An antibody Fv against bacterial 3-dehydroquinate dehydratase

The surface that this Fv covered on 3-dehydroquinate dehydratase was formed by two helices and neighbouring strands and loops, and it mixed hydrophobic side chains with polar groups. All structures and binding outcomes described here came from computation, not experiment.

Target sequence: MADIAVIHGPNLNMLGKREPEIYGAMEFDQLNEAIRRMGEQLGHNVQIFQSNHEGAIVDYIQGLSGKSNAIVINPGAFTHTSIAIRDALLAVGIPVIEVHMSNIHKREKFRTKSYICDIALGSIIGFGAQSYLLALAALSGVLGGQKQ

Starting Fv: VH: DVQLQESGPSLVKPSQTLSLTCSVTGDSITNNLQSWIRKFPGNRLEYMGYVLSERFINYNPSLKSRISITRDTSKNQYYLDLNSVTTEDTATYYCANNLFDYWGQGTLVTVSA VL: DIVLTQSPATLSVTPGNSVSLSCRASQSVTYFLHWYQQKSHESPRLLIKYAKESLSGIPSRFSGSGSGTDFTLSINSVETEDFGMYFCQQLGTLTPTFGGGTKLEIK

Modelled complex:
Amino acid sequence: MADIAVIHGPNLNMLGKREPEIYGAMEFDQLNEAIRRMGEQLGHNVQIFQSNHEGAIVDYIQGLSGKSNAIVINPGAFTHTSIAIRDALLAVGIPVIEVHMSNIHKREKFRTKSYICDIALGSIIGFGAQSYLLALAALSGVLGGQKQ
Amino acid sequence: DVQLQESGPSLVKPSQTLSLTCSVTGDSITNNLQSWIRKFPGNRLEYMGYVLSERFINYNPSLKSRISITRDTSKNQYYLDLNSVTTEDTATYYCANNLFDYWGQGTLVTVSA
Amino acid sequence: DIVLTQSPATLSVTPGNSVSLSCRASQSVTYFLHWYQQKSHESPRLLIKYAKESLSGIPSRFSGSGSGTDFTLSINSVETEDFGMYFCQQLGTLTPTFGGGTKLEIK
């Protein structure tokens, strides 16, 4: 059993209400239910946090030190701007998978830079809500191997 | 524009390894999920596994002791190896991309002595 | 493993009529359920993503509904090109699984 924190950045709480061609029609509560169910199937304890505020995300990450075994983070727009979130992730030293629902490499050029990708175990990009589920599945393999 | 093409032998003997190649055109496989699915006689579909990267691999537990899925991003190809086949592995094998958005045409593999 | 049960196994319909195909999951998959069409001698074709999400290039007569365990694919005013097999697939668990299919045939 591992403790996994799933972090949603800005505007992810608006899923199902706008930009369905980019994010699909899935509502935020439905996404989070699916995340919790995947965690249960994998035998993990999953907690979910969402904020539009960079500092709140930083504070939340700092609070995971000694409590969480892995982080799945969709930093939203902060992907492209936040050294603060990057530094918080480095400071806690918890394994991280970066996720994005849309393919940020097929959007505006300013969305191709990630301050998270080079410190993450990997990135899962452009699979909609499935990006989160794939990340949880990937962590099961990674954390299982690390038990040794 | 995305096309997938399976290739490999149509006949394999029991106990041998079934090896298939999926060639992808129209998109790079580097950041994409690549899957194998098979369809048995009688129209039953079975997910076999996927590779997302060399570290992010998932196999159907029913196959995990016999299956290997790999890729070569420089050739834009991914591969299926299924060891120790039996006649029950006779099926049409499909490769698929990006959570099954795009499927190849399928290739029938018969396992027979 | 999540078992997907599709009903009916075979559905005969006169072109122009509307039909509904059922997919029931043994456990909730929330809405991580896709629908596929497979015509004779063709590969599967994705029709509907995530229970109800429409796709470019798929006729608007195809629509999906449901969540949790009960899902429906609806085809308004069936056309002759629509005959073939229809499969549901869940992707809400570690191992994706497929339903047994519904054959749509001309009455």

The prefixes H: and L: mark the binder's heavy and light chains, and target residues carry no prefix. Numbering is sequential along each chain. Each trial was made on the best design so far, called the reference, and compared with it.

Swapping in L:Y50R gave a weaker predicted binder, which was set aside. The CDR-L2 tyrosine had rested against M26 and hydrogen-bonded to the backbone of F127. With arginine, the Fv adopted a different pose in which the new side chain only grazed E40, suggesting that the tyrosine had helped orient the binder.

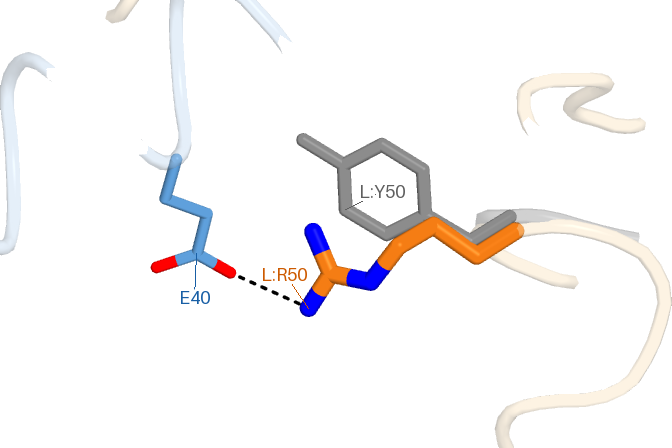
L:Y50R with the old binder laid onto the new pose, showing the old side chain in gray, the new one in orange and target E40 in blue. In every panel, a dashed line is a polar contact in that particular model; the text counts only contacts that most of the models share.

The L:L94E mutation severely compromised predicted affinity and was dropped. The CDR-L3 leucine had lain against L42 and A137, whereas the variant could not be placed reliably. These nonpolar partners probably offered a carboxylate nothing in return for shedding its water.

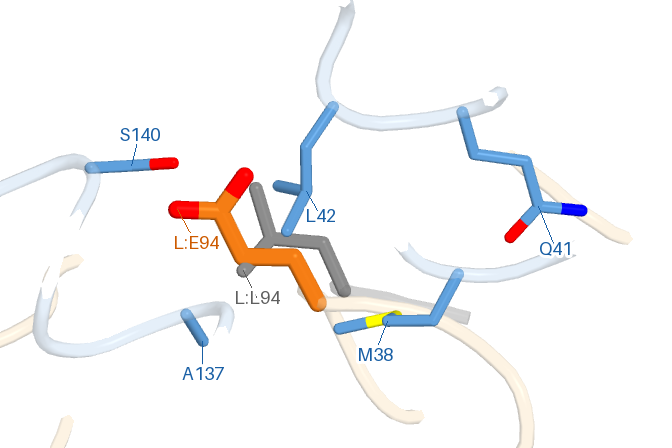
L:L94E with target M38, Q41, L42, A137 and S140.

The next trial concerned H:N31I, which left predicted binding about the same. In CDR-H1, asparagine had brushed I125 and F127, and isoleucine brushed only F127. Elsewhere, L:L91 gained packing against Q130, while H:D27 lost its salt bridge to K106 and H:L99 its contact with F127. The position appeared peripheral, and the asparagine stayed.

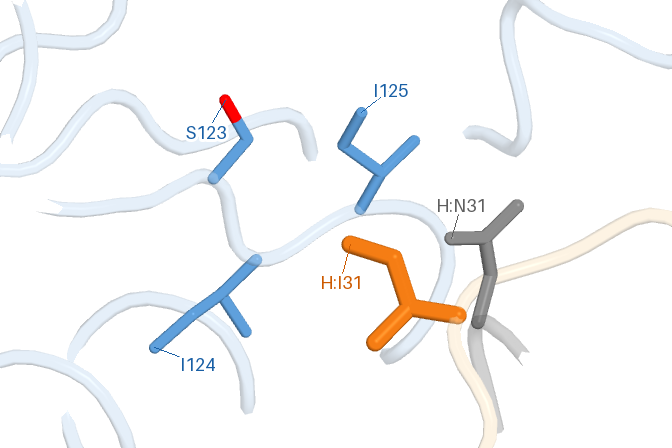
H:N31I with target S123, I124 and I125.

After H:L99E, the modelled interface was plausibly far less stable, so the reference stood. This CDR-H3 leucine had contacted F127 and Q130, and no dependable pose emerged with glutamate. A charge beside the ring of F127 was probably a poor substitute for nonpolar packing.

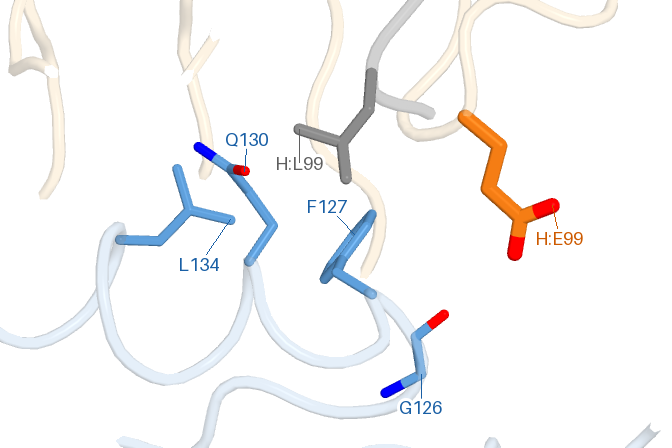
H:L99E laid onto the earlier design's pose, with target G126, F127, Q130 and L134.

In the model, binding after L:Y31H moved downward, and the mutation was discarded. Both tyrosine and histidine at this CDR-L1 position lay against Q30, so the contacts did not explain the loss. The smaller, more polar ring may have offered less favourable packing.

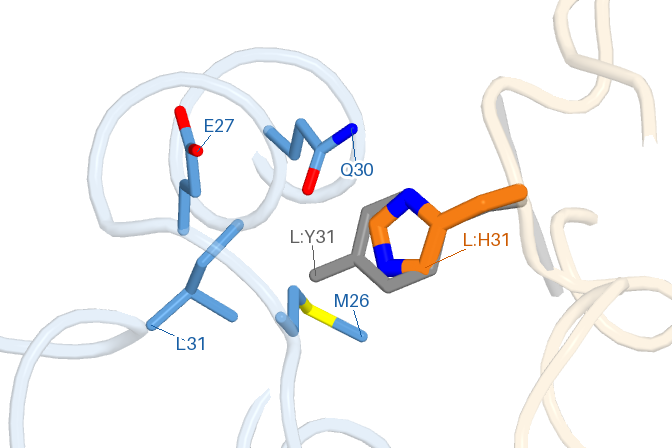
L:Y31H with target M26, E27, Q30 and L31.

Of the reference and the H:R55M variant, neither was clearly the better predicted binder, and arginine was retained. In CDR-H2 it had leaned on L121 and hydrogen-bonded to that residue's backbone, whereas methionine merely skimmed V142. The bond apparently added little, as often happens where water can take a partner's place.

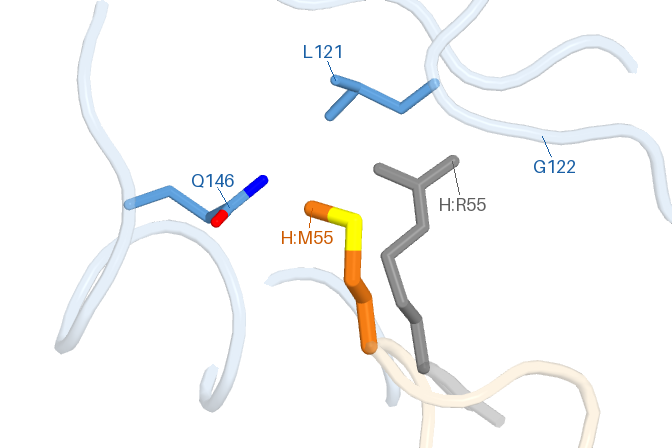
H:R55M with target L121, G122 and Q146.

With H:N98Y swapped in, the Fv ended up a much weaker predicted binder, and the change was rejected. The CDR-H3 asparagine had sat against F127, but the variant found no convincing placement. Although aromatic rings often pair well, there may have been no room for a second one here.

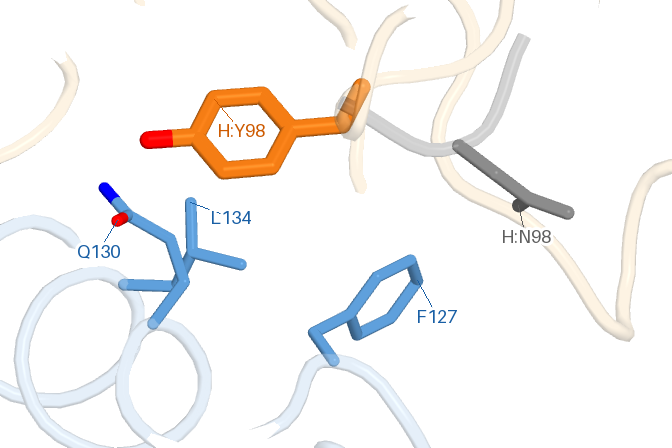
H:N98Y laid onto the earlier design's pose, with target F127, Q130 and L134.

The H:F56N mutation lowered predicted affinity and was not kept. The CDR-H2 phenylalanine had spanned I97, G122, I124 and A138, of which asparagine reached only A138. The salt bridge from H:D27 to K106 also disappeared, although L:L94 gained contact with M38. A small amide evidently covered this hydrophobic patch less well than a broad ring.

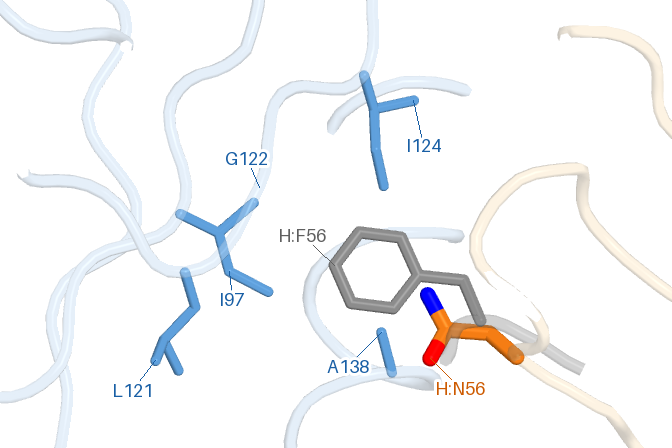
H:F56N with target I97, L121, G122, I124 and A138.

The next trial concerned L:E53D, which helped predicted binding and became the reference. Like glutamate, the CDR-L2 aspartate rested against G24, but it also hydrogen-bonded to the backbone of A25. With the charge unchanged, the gain probably came from a shorter side chain better matched to this target loop.

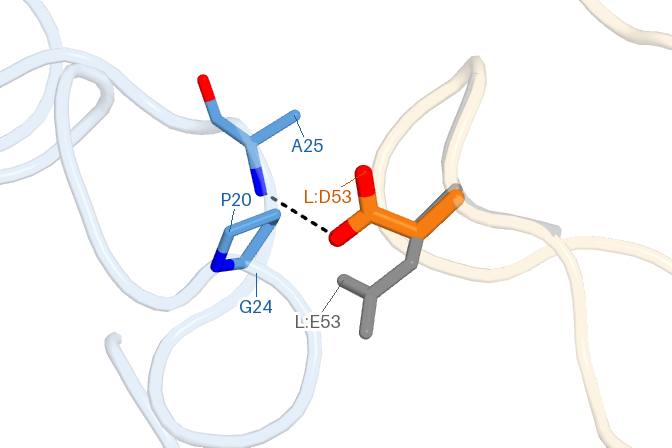
L:E53D with target P20, G24 and A25.

After L:F32M, the modelled interface was plausibly as stable as before. Methionine preserved the CDR-L1 phenylalanine's contacts with A34, A129, Q130 and L133, but not M26. H:L52 also lost contact with F127, and H:F56 with I124. A flexible nonpolar chain seemed an adequate substitute for the ring, but without a gain it was not adopted.

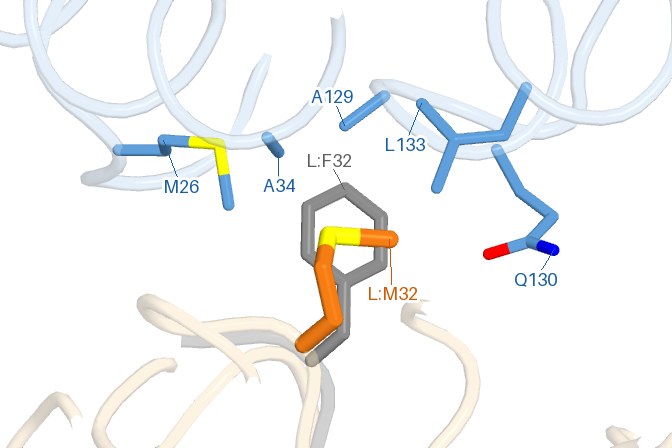
L:F32M with target M26, A34, A129, Q130 and L133.

In the model, binding after L:T30V moved upward, and the mutation joined L:E53D in the reference. Valine kept the CDR-L1 threonine's contacts with E33 and A34 and added Q30. Elsewhere, the backbone of L:L94 gained a hydrogen bond to Q41, while H:L52 lost contact with F127. Exchanging a hydroxyl for a methyl may have improved packing along the helix, where even polar side chains offer nonpolar carbons.

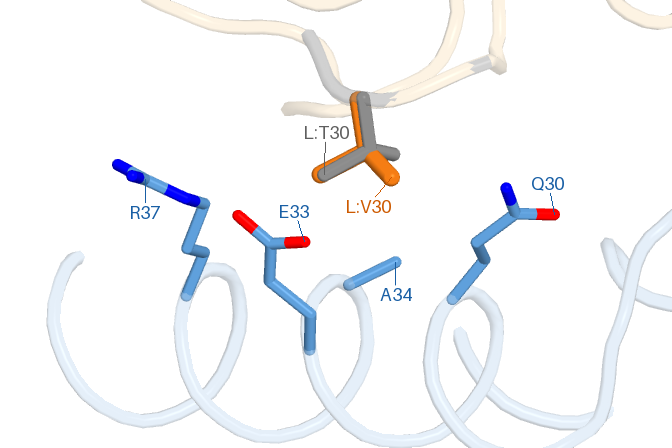
L:T30V with target Q30, E33, A34 and R37.

Of the reference and the L:Y31I variant, the better predicted binder was the variant, which was carried forward. In the reference, tyrosine had both touched Q30 and hydrogen-bonded to it. Isoleucine gave up that bond but contacted M26 as well as Q30, and H:N98 gained packing against F127. Together with the histidine trial, this suggested that hydrophobic contact mattered more here than a ring or a polar group.

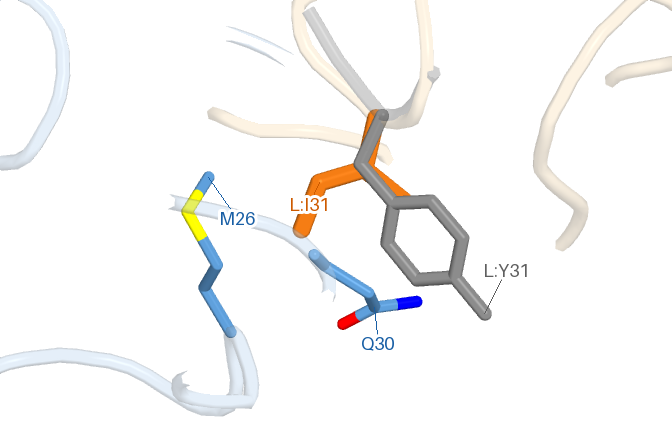
L:Y31I with target M26 and Q30.

Swapping in H:L33Y produced a much weaker predicted binder, so leucine remained. Tyrosine at this CDR-H1 position kept the contacts with F127 and L134 and added I124, which did not account for the loss. Its bulk or a buried hydroxyl may have cost more than the added contact returned.

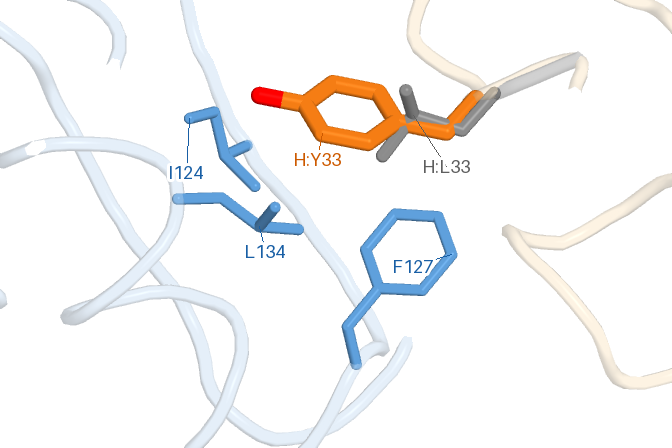
H:L33Y with target I124, F127 and L134.

The L:G92W mutation sharply reduced predicted affinity and was discarded. The CDR-L3 glycine had only grazed M38 and L133. Tryptophan lay against E33, A34 and R37, and L:Q27 gained a hydrogen bond to R37. However, L:V30 lost contact with A34, L:F32 lost contact with Q130, and the backbone bond from L:L94 to Q41 disappeared. The large ring seemed to gain its contacts at its neighbours' expense.

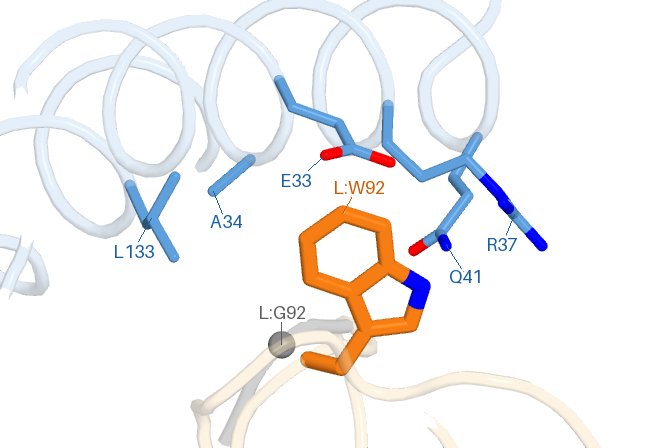
L:G92W with target E33, A34, R37, Q41 and L133.

The best design overall was L:E53D + L:T30V + L:Y31I. It was predicted to bind far better than the starting Fv, and its interface was modelled with confidence.

Final Fv: VH: DVQLQESGPSLVKPSQTLSLTCSVTGDSITNNLQSWIRKFPGNRLEYMGYVLSERFINYNPSLKSRISITRDTSKNQYYLDLNSVTTEDTATYYCANNLFDYWGQGTLVTVSA VL: DIVLTQSPATLSVTPGNSVSLSCRASQSVVIFLHWYQQKSHESPRLLIKYAKDSLSGIPSRFSGSGSGTDFTLSINSVETEDFGMYFCQQLGTLTPTFGGGTKLEIK

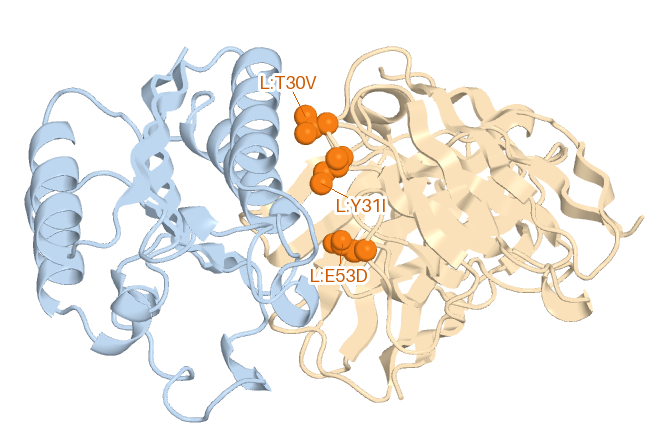
The final complex, with the target pale blue, the binder pale orange and the side chains of L:E53D + L:T30V + L:Y31I as orange spheres.

The predictions favoured a binder that met this target's hydrophobic surface with well-fitted nonpolar side chains: a broad ring at H:F56 against I97 and I124, leucines at H:L33 and H:L99 around F127, Q130 and L134, and L:L94 against L42 and A137. Aliphatic residues suited L:V30 and L:I31, while L:F32 could be phenylalanine or methionine. For polar contact, they favoured L:Y50 and the short L:D53, both hydrogen-bonded to target backbone. They disfavoured charge in place of L:Y50, L:L94 or H:L99, more polar replacements for H:F56 or L:I31, and large aromatic rings at H:L33, H:N98 or L:G92.